Side-chain changes in a minibinder against a Dyadobacter lipoprotein

Target, a lipoprotein from Dyadobacter (possibly one domain of it): MKSKNMFPIALQLTLILLTSCSNNDNLNVRVKDSDTQYTFTAQYDRGKTIAVQQYVNAMLQPNRIFADHNEQVEKDIKLTDGAAFYLESSPGDLTIEFEKQKNSKAAYSKIRKLCQGIKEVVAGK

Starting binder: PSPEDIIKAIIRRIIRLIRRIFIRVRQNGGGSEEQQRILRILQAIIDALEYIADPDQKFYYYV

In silico complex, binder last:
């Protein structure tokens, strides 16, 4: 069966297959941002876990967020400067939920910077 | 707090529950086709609930 329209369908199926293979790379960063909430979600190679945790601890000093690289965390965090957010993390996974109406604009700027830095860590090299 | 704020808080708690299920499935699977299908379904549910809770959100996806 030779149809002039079969070539675009085959190309489309090929792109779908390539997208499915990309989903197996274990790197996914999603940001949802609105007037009320900023949510950062990252899925990454487990080998990046220590680097992410060290980055977070370094950026949020004097707060020690992660004590053990195998730690599973699911808690509300309040930093010494008053910034507050929800953190959920385990090896290869991290989510930060930040409520803008419960925080200052300075806290928002800090959390955005943190999350953009996490994106660089998980995507770098 | 308004009734809308209460509903949004409830939806956010549901999203957190589903996200924990997503993570458990992701970490316990071997990359199978069934695992990937379940992850896509769970992610779609999360995205739908986030939209219901906050329809004006901007979404950014990075690869």
């Amino acid at each position: 069966m030779k149809s002039k329209n079969m070539f675009p369908i085959a190309l489309q199926l090929t792109l779908i297959l390539l997208t499915s293979c990309s989903n197996n790379d274990n790197l996914n960063v999603r940001v949802k941002d609105s007037d009320t909430q900023y949510t950062f979600t990252a899925q990454y190679d487990r080998g990046k876990t220590i680097a992410v945790q060290q980055y977070v601890n370094a950026m949020l000093q004097p707060n020690r967020i992660f004590a053990d690289h195998n730690e599973q965390v699911e808690k509300d965090i309040k930093l010494t400067d008053g910034a507050a957010f929800y953190l959920e993390s385990s090896p290869g996974d991290l989510t930060i939920e930040f409520e803008k109406q419960k925080n200052s604009k300075a806290a928002y700027s800090k959390i955005r910077k943190l999350c953009q830095g996490i994106k660089e860590v998980v995507a770098g090299k | 707090p308004s009734p809308e704020d209460i509903i949004k808080a409830i939806i956010r708690r549901i999203i957190r529950l589903i996200r924990r299920i997503f993570i458990r499935v992701r970490q316990n699977g071997g990359g199978s086709e069934e695992q990937q299908r379940i992850l896509r379904i769970l992610q779609a549910i999360i995205d739908a609930l986030e939209y219901i809770a906050d329809p004006d959100q901007k979404f950014y996806y990075y690869v």

Nothing was measured experimentally; all structures and effects on binding were predicted by a model.

1. The first change, Phe59Trp, enlarged a ring on the binder's strand that lay against target Arg30 and Lys32. Predicted affinity decreased. The tryptophan only grazed target Arg30 and Val31, and binder Tyr61 lost its hydrogen bond to target Asn28. The larger ring probably fitted this surface poorly.

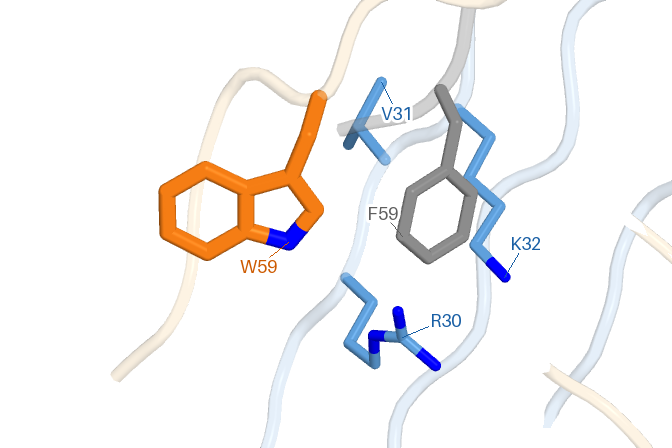
Phe59Trp beside target Arg30, Val31 and Lys32, with the old side chain gray, the new one orange and target residues blue. Throughout, dashed lines are the polar contacts of just the one model drawn; a bond that most other predictions lack is treated as absent in the text.

2. Phe22Leu/Gln36Arg/Glu50Arg altered both binder helices. In the first, Phe22 touched target Gln43; in the second, Gln36 had no steady partner and Glu50 formed a salt bridge with target Lys32. Computed binding went down sharply, and the binder could not be placed reliably. Arginine facing lysine may have been repulsive, but that change was not isolated.

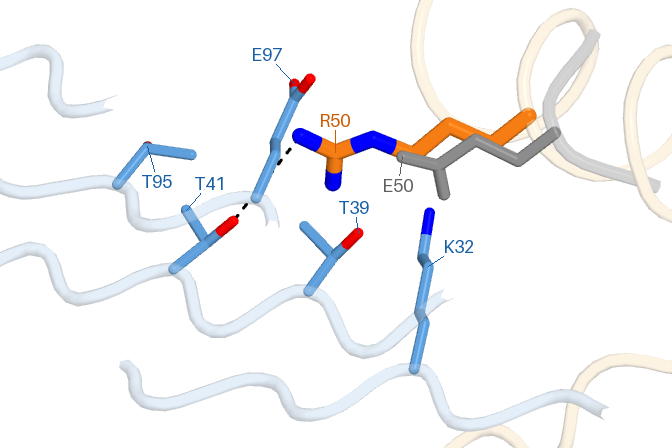
Glu50Arg with target Lys32, Thr39, Thr41, Thr95 and Glu97.

3. Lys8Arg/Tyr61Gln replaced a first-helix lysine without lasting contacts and a strand tyrosine that touched target Arg30 and hydrogen-bonded to target Asn28. Predicted affinity increased, and this became the parent sequence. Arg8 brushed target Thr36, while Gln61 kept both of tyrosine's partners and reached target Thr19. A flexible amide may have suited these polar neighbors, although either change could have been responsible.

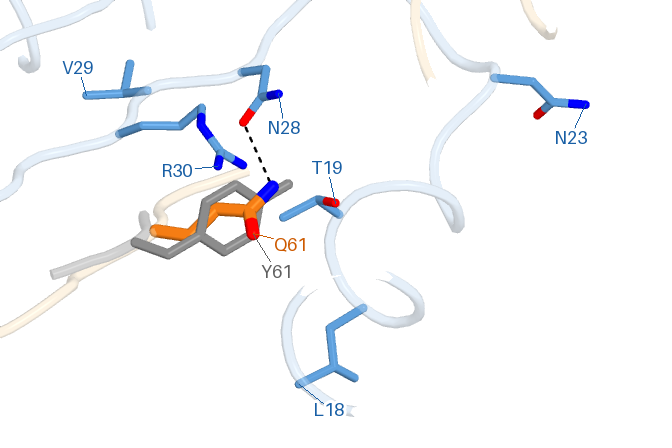
Tyr61Gln near target Thr19, Asn28 and Arg30.

4. Phe22Met/Glu50Asp/Phe59Met removed the ring against target Gln43, shortened the acid paired with target Lys32, and removed the ring over target Arg30 and Lys32. The combination was predicted to be deleterious. Asp50 kept the salt bridge, but Met22 found no steady contact and Met59 touched only Lys32. Binder Arg26 also lost hydrogen bonds to the backbone of target Tyr44 and Gly92, so Phe22 may have helped position it.

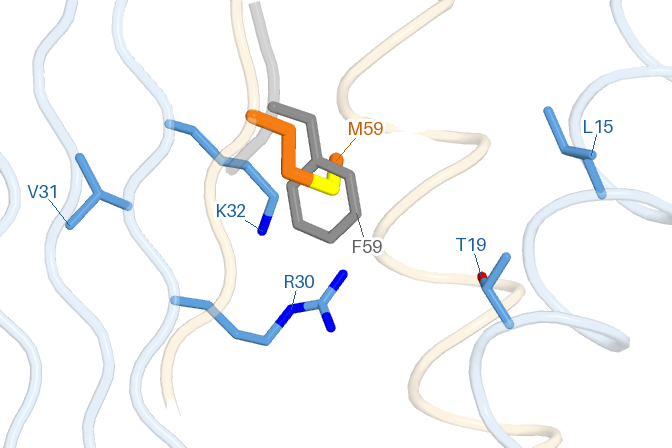
Phe59Met near target Arg30, Val31 and Lys32.

5. Glu50Asp/Phe59Ile again changed two partners of target Lys32, the ring also touching target Arg30. Computed binding went down. Both new residues kept their partners, while binder Gln57 shifted from target Lys32 to Ser34. The contacts did not clearly explain the loss.

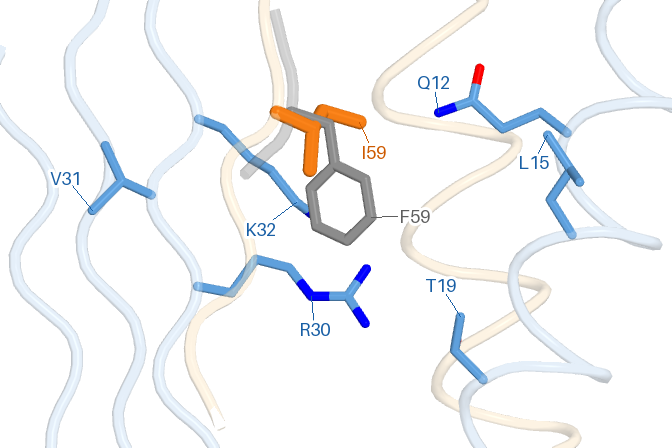
Phe59Ile with target Thr19, Arg30 and Lys32.

6. Val63Gln changed the binder's last residue, which only brushed target Leu27. It was predicted to be beneficial and entered the parent sequence. Gln63 made similarly faint contact, and binder Gln57 gained contact with target Ser34. A polar side chain may have suited the chain end, though the contacts offered little explanation.

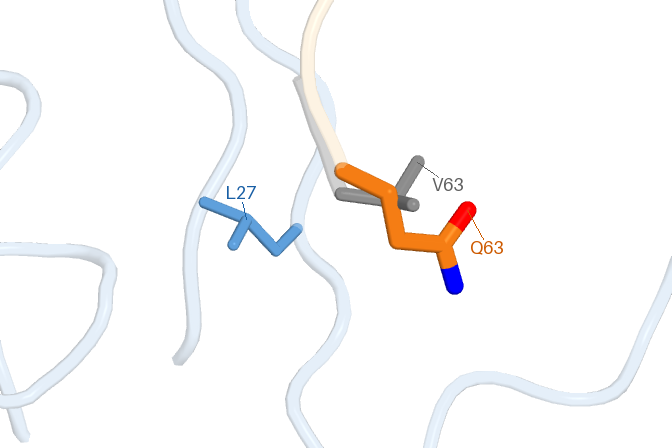
Val63Gln beside target Leu27.

7. Tyr60Asn/Gln61Glu changed neighbors on the strand. Tyr60 rested against target Val31 and shared a backbone hydrogen bond with it; Gln61 hydrogen-bonded to target Asn28 and Arg30. Predicted affinity was essentially unchanged, and the parent sequence stayed. Asn60 retained only the backbone bond, while Glu61 formed a salt bridge with Arg30. Lost packing and added attraction may have cancelled.

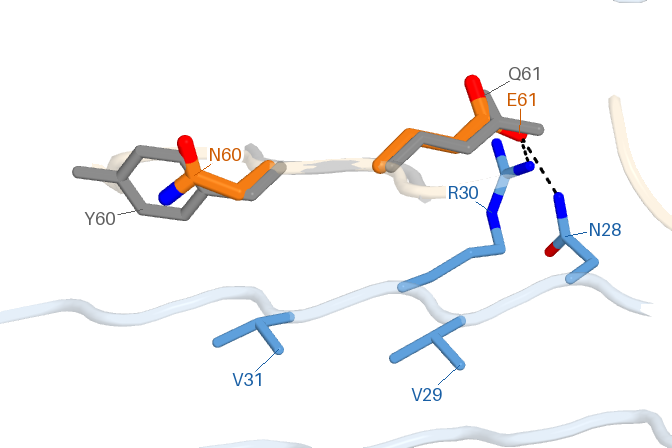
Tyr60Asn and Gln61Glu along target Asn28 to Val31.

8. Arg26Ser/Gln43Asn shortened a residue in each helix. Arg26 touched target Gln43, formed a salt bridge with target Asp93 and hydrogen-bonded to the backbone of target Tyr44 and Gly92; the binder's own Gln43 touched target Arg30. Predicted affinity decreased. Ser26 made only a backbone hydrogen bond to target Arg46, whereas Asn43 kept its contact and added a hydrogen bond to target Gln43. Losing arginine's reach and charge was the likelier cause.

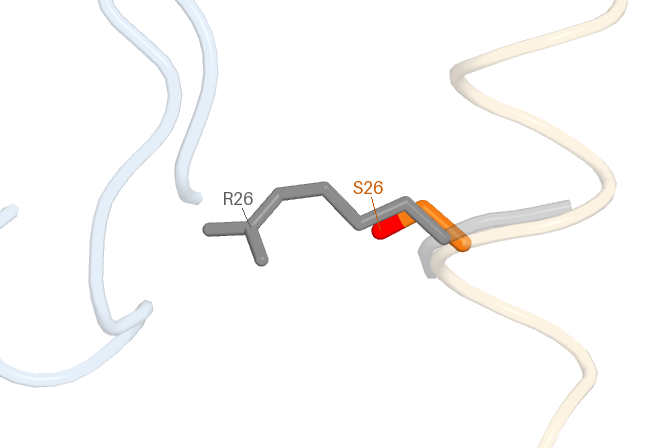
Arg26Ser, with no target residue close enough to be drawn.

9. In Asn28Ala/Arg40Glu/Glu50Asp, all three positions were helical. Binder Asn28 had no steady partner, Arg40 grazed target Ser20, and Glu50 paired with target Lys32. The step was predicted to be neutral and was not kept. The contacts stayed alike, suggesting that positions 28 and 40 contributed little.

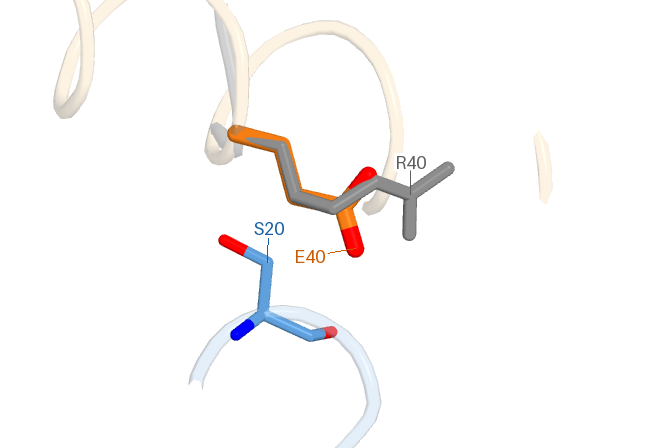
Arg40Glu near target Ser20.

10. Asp47Asn neutralized a second-helix acid that formed salt bridges with target Arg30 and Lys32. Computed binding went down. Asparagine instead hydrogen-bonded to target Ser20 and Lys32. Because the two side chains are nearly the same size, the negative charge was probably what mattered.

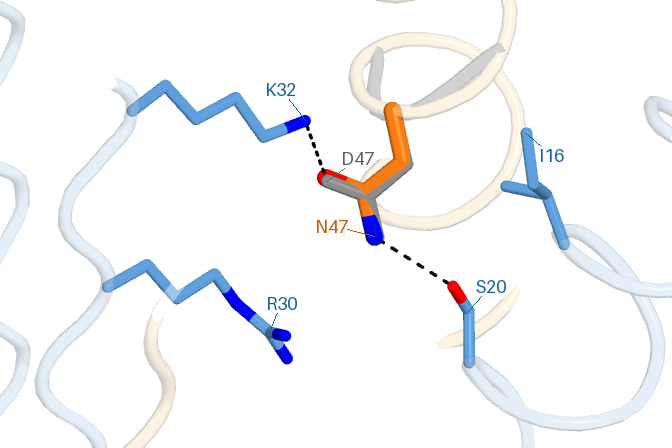
Asp47Asn with target Ser20, Arg30 and Lys32.

11. Asp54Thr/Lys58Trp/Gln61Leu spanned the strand and the preceding loop. Asp54 hydrogen-bonded to target Thr36, Lys58 paired backbones with target Asp33, and Gln61 bonded to target Asn28 and Arg30. A large decrease in predicted affinity followed. Thr54 made only glancing contacts, neither Trp58 nor Leu61 had a steady partner, and binder Glu50 came near the like-charged target Glu97. The strand had probably lost its seating, though no single change could be blamed.

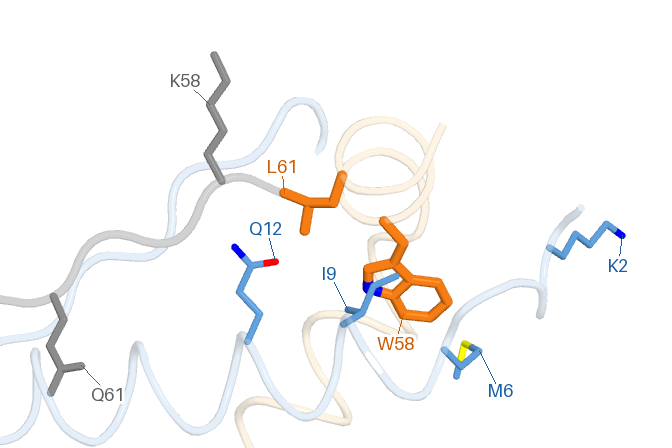
Lys58Trp and Gln61Leu with target Lys2, Met6, Ile9 and Gln12, the old binder overlaid on the new pose.

12. Arg16Glu/Phe22Asp/Glu50Lys altered three helical contacts: Arg16 with target Tyr86 and Glu97, Phe22 with target Gln43, and Glu50 with target Lys32. Computed binding went down steeply, and no dependable arrangement of the complex emerged. The charge reversals plausibly turned salt bridges into repulsions, and losing the ring may have added to the cost.

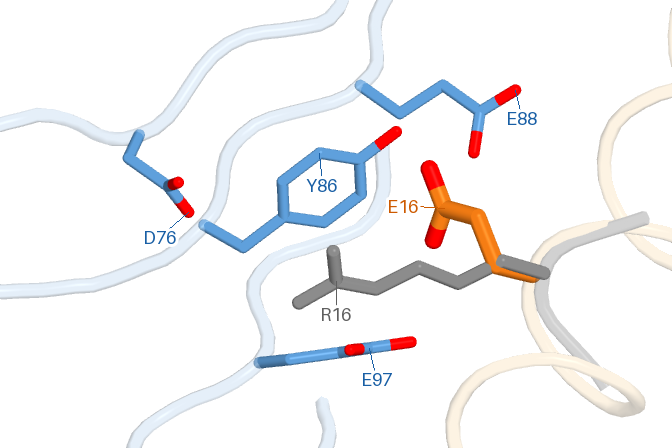
Arg16Glu overlaid on the earlier pose, near target Tyr86, Glu88 and Glu97.

13. Glu50Asp, now alone, shortened the second-helix acid paired with target Lys32. Predicted affinity held about level, and the parent sequence kept glutamate. The salt bridge survived, so charge apparently mattered more than length. This suggested that the phenylalanine replacements caused the losses in steps 4 and 5.

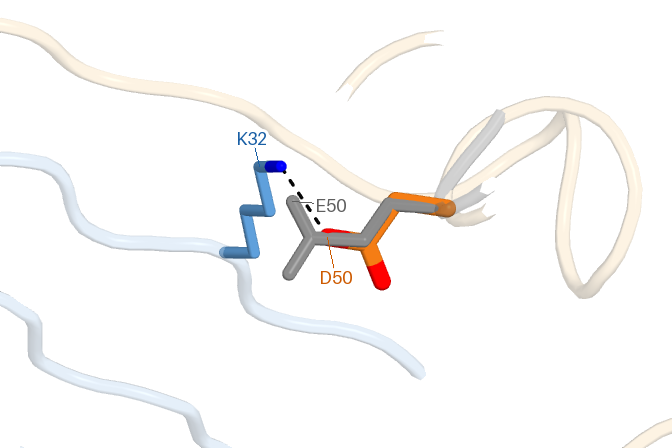
Glu50Asp beside target Lys32.

14. Arg19Glu/Gln36Phe replaced a first-helix arginine that touched target Thr95 and paired with target Glu97, along with an unengaged second-helix glutamine. The pair was predicted to be strongly deleterious. Phe36 reached target Asp25, but Glu19 sat close to the negative Glu97, and binder Arg20, Ile23 and Gln27 each lost a contact. Repulsion probably unsettled the first helix.

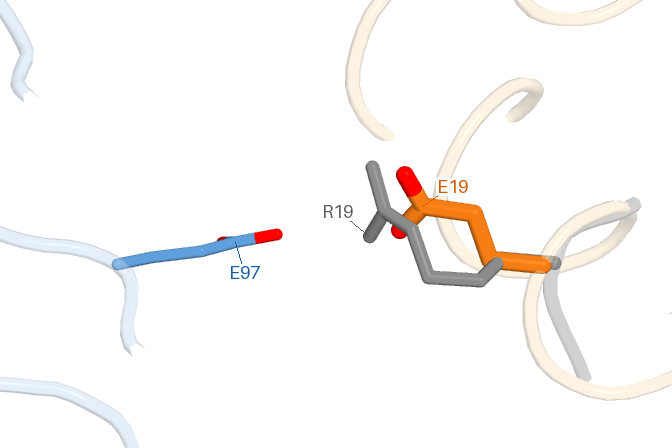
Arg19Glu beside target Glu97.

15. Ile23Val/Gln57Ala/Phe59Met changed the first helix, loop and strand. Ile23 touched target Glu88 and Asp93, Gln57 target Lys32 and Ser34, and Phe59 target Arg30 and Lys32. Computed binding went up, and all three changes joined the parent sequence. Val23 retained Asp93, Ala57 both partners, and Met59 only Lys32. Target Lys32 gained a salt bridge with binder Asp54 and lost the one with binder Asp47. The small alanine may have made room for this exchange, but the changes were not separated, and Met59 had accompanied a loss in step 4.

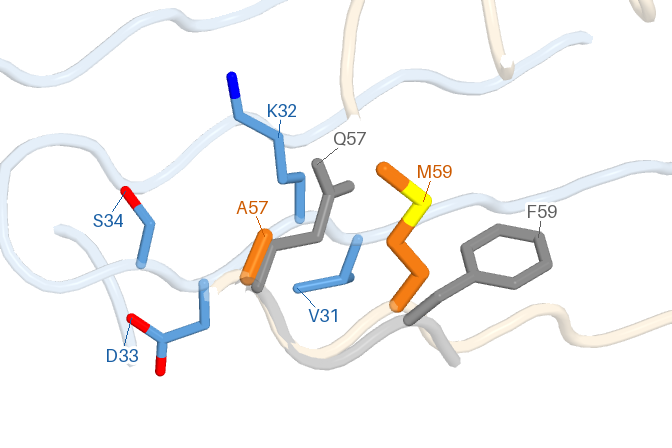
Gln57Ala and Phe59Met along target Val31 to Ser34.

16. Glu50Trp/Tyr62Asn/Gln63His replaced the helical acid paired with target Lys32, a strand tyrosine against target Val29 and Lys119, and the terminal glutamine, by then hydrogen-bonded to target Ser22. Predicted affinity decreased greatly. Trp50 touched Lys32 without a salt bridge, Asn62 kept the backbone bond to Val29 but lost the packing against it, and His63 only skimmed target Asp25 and Leu27. The lost charge pair, packing and hydrogen bond may all have contributed.

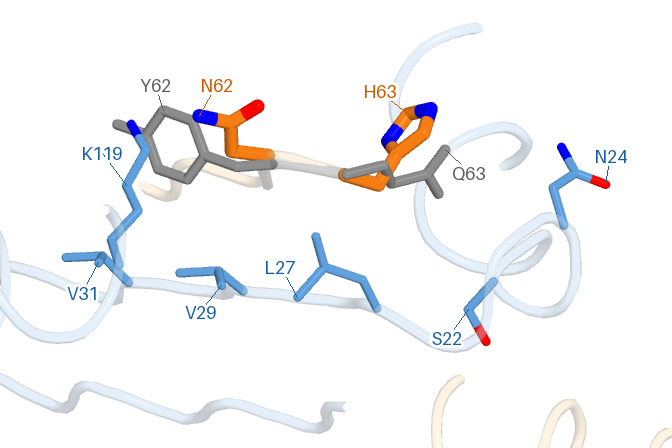
Tyr62Asn and Gln63His near target Ser22, Leu27, Val29 and Lys119.

The best design came from step 15 and carried Lys8Arg/Ile23Val/Gln57Ala/Phe59Met/Tyr61Gln/Val63Gln. Its computed binding was far better than that of the starting binder, and its interface was modelled with confidence.

Final binder: PSPEDIIRAIIRRIIRLIRRIFVRVRQNGGGSEEQQRILRILQAIIDALEYIADPDAKMYQYQ

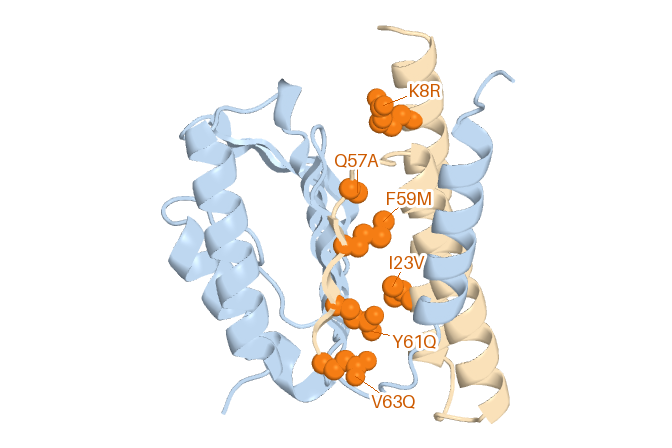
The final complex, with the target pale blue, the binder pale orange and side chains that differ from the start as orange spheres.

Overall, the predictions favored matching charge on both helices. On the first, binder Arg12, Arg16, Arg19, Arg20 and Arg26 faced target Glu74, Glu88, Asp93, Glu97 and Glu99, with the Phe22 ring against target Gln43. On the second helix and following loop, acids at binder positions 47, 50 and 54 met target Arg30 and Lys32, and either acid served at 50.

The binder's strand paired its backbone at 58, 60 and 62 with target Asp33, Val31 and Val29. The favored designs kept tyrosine at 62 and had polar glutamines at 61 and 63. Position 59 held phenylalanine, or methionine when accompanied by smaller residues at 23 and 57. The predictions disfavored variants that reversed or removed the helices' paired charges, replaced Phe22, put tryptophan or isoleucine at 59, or made 58 and 61 hydrophobic, although most of these lessons rested on combined changes.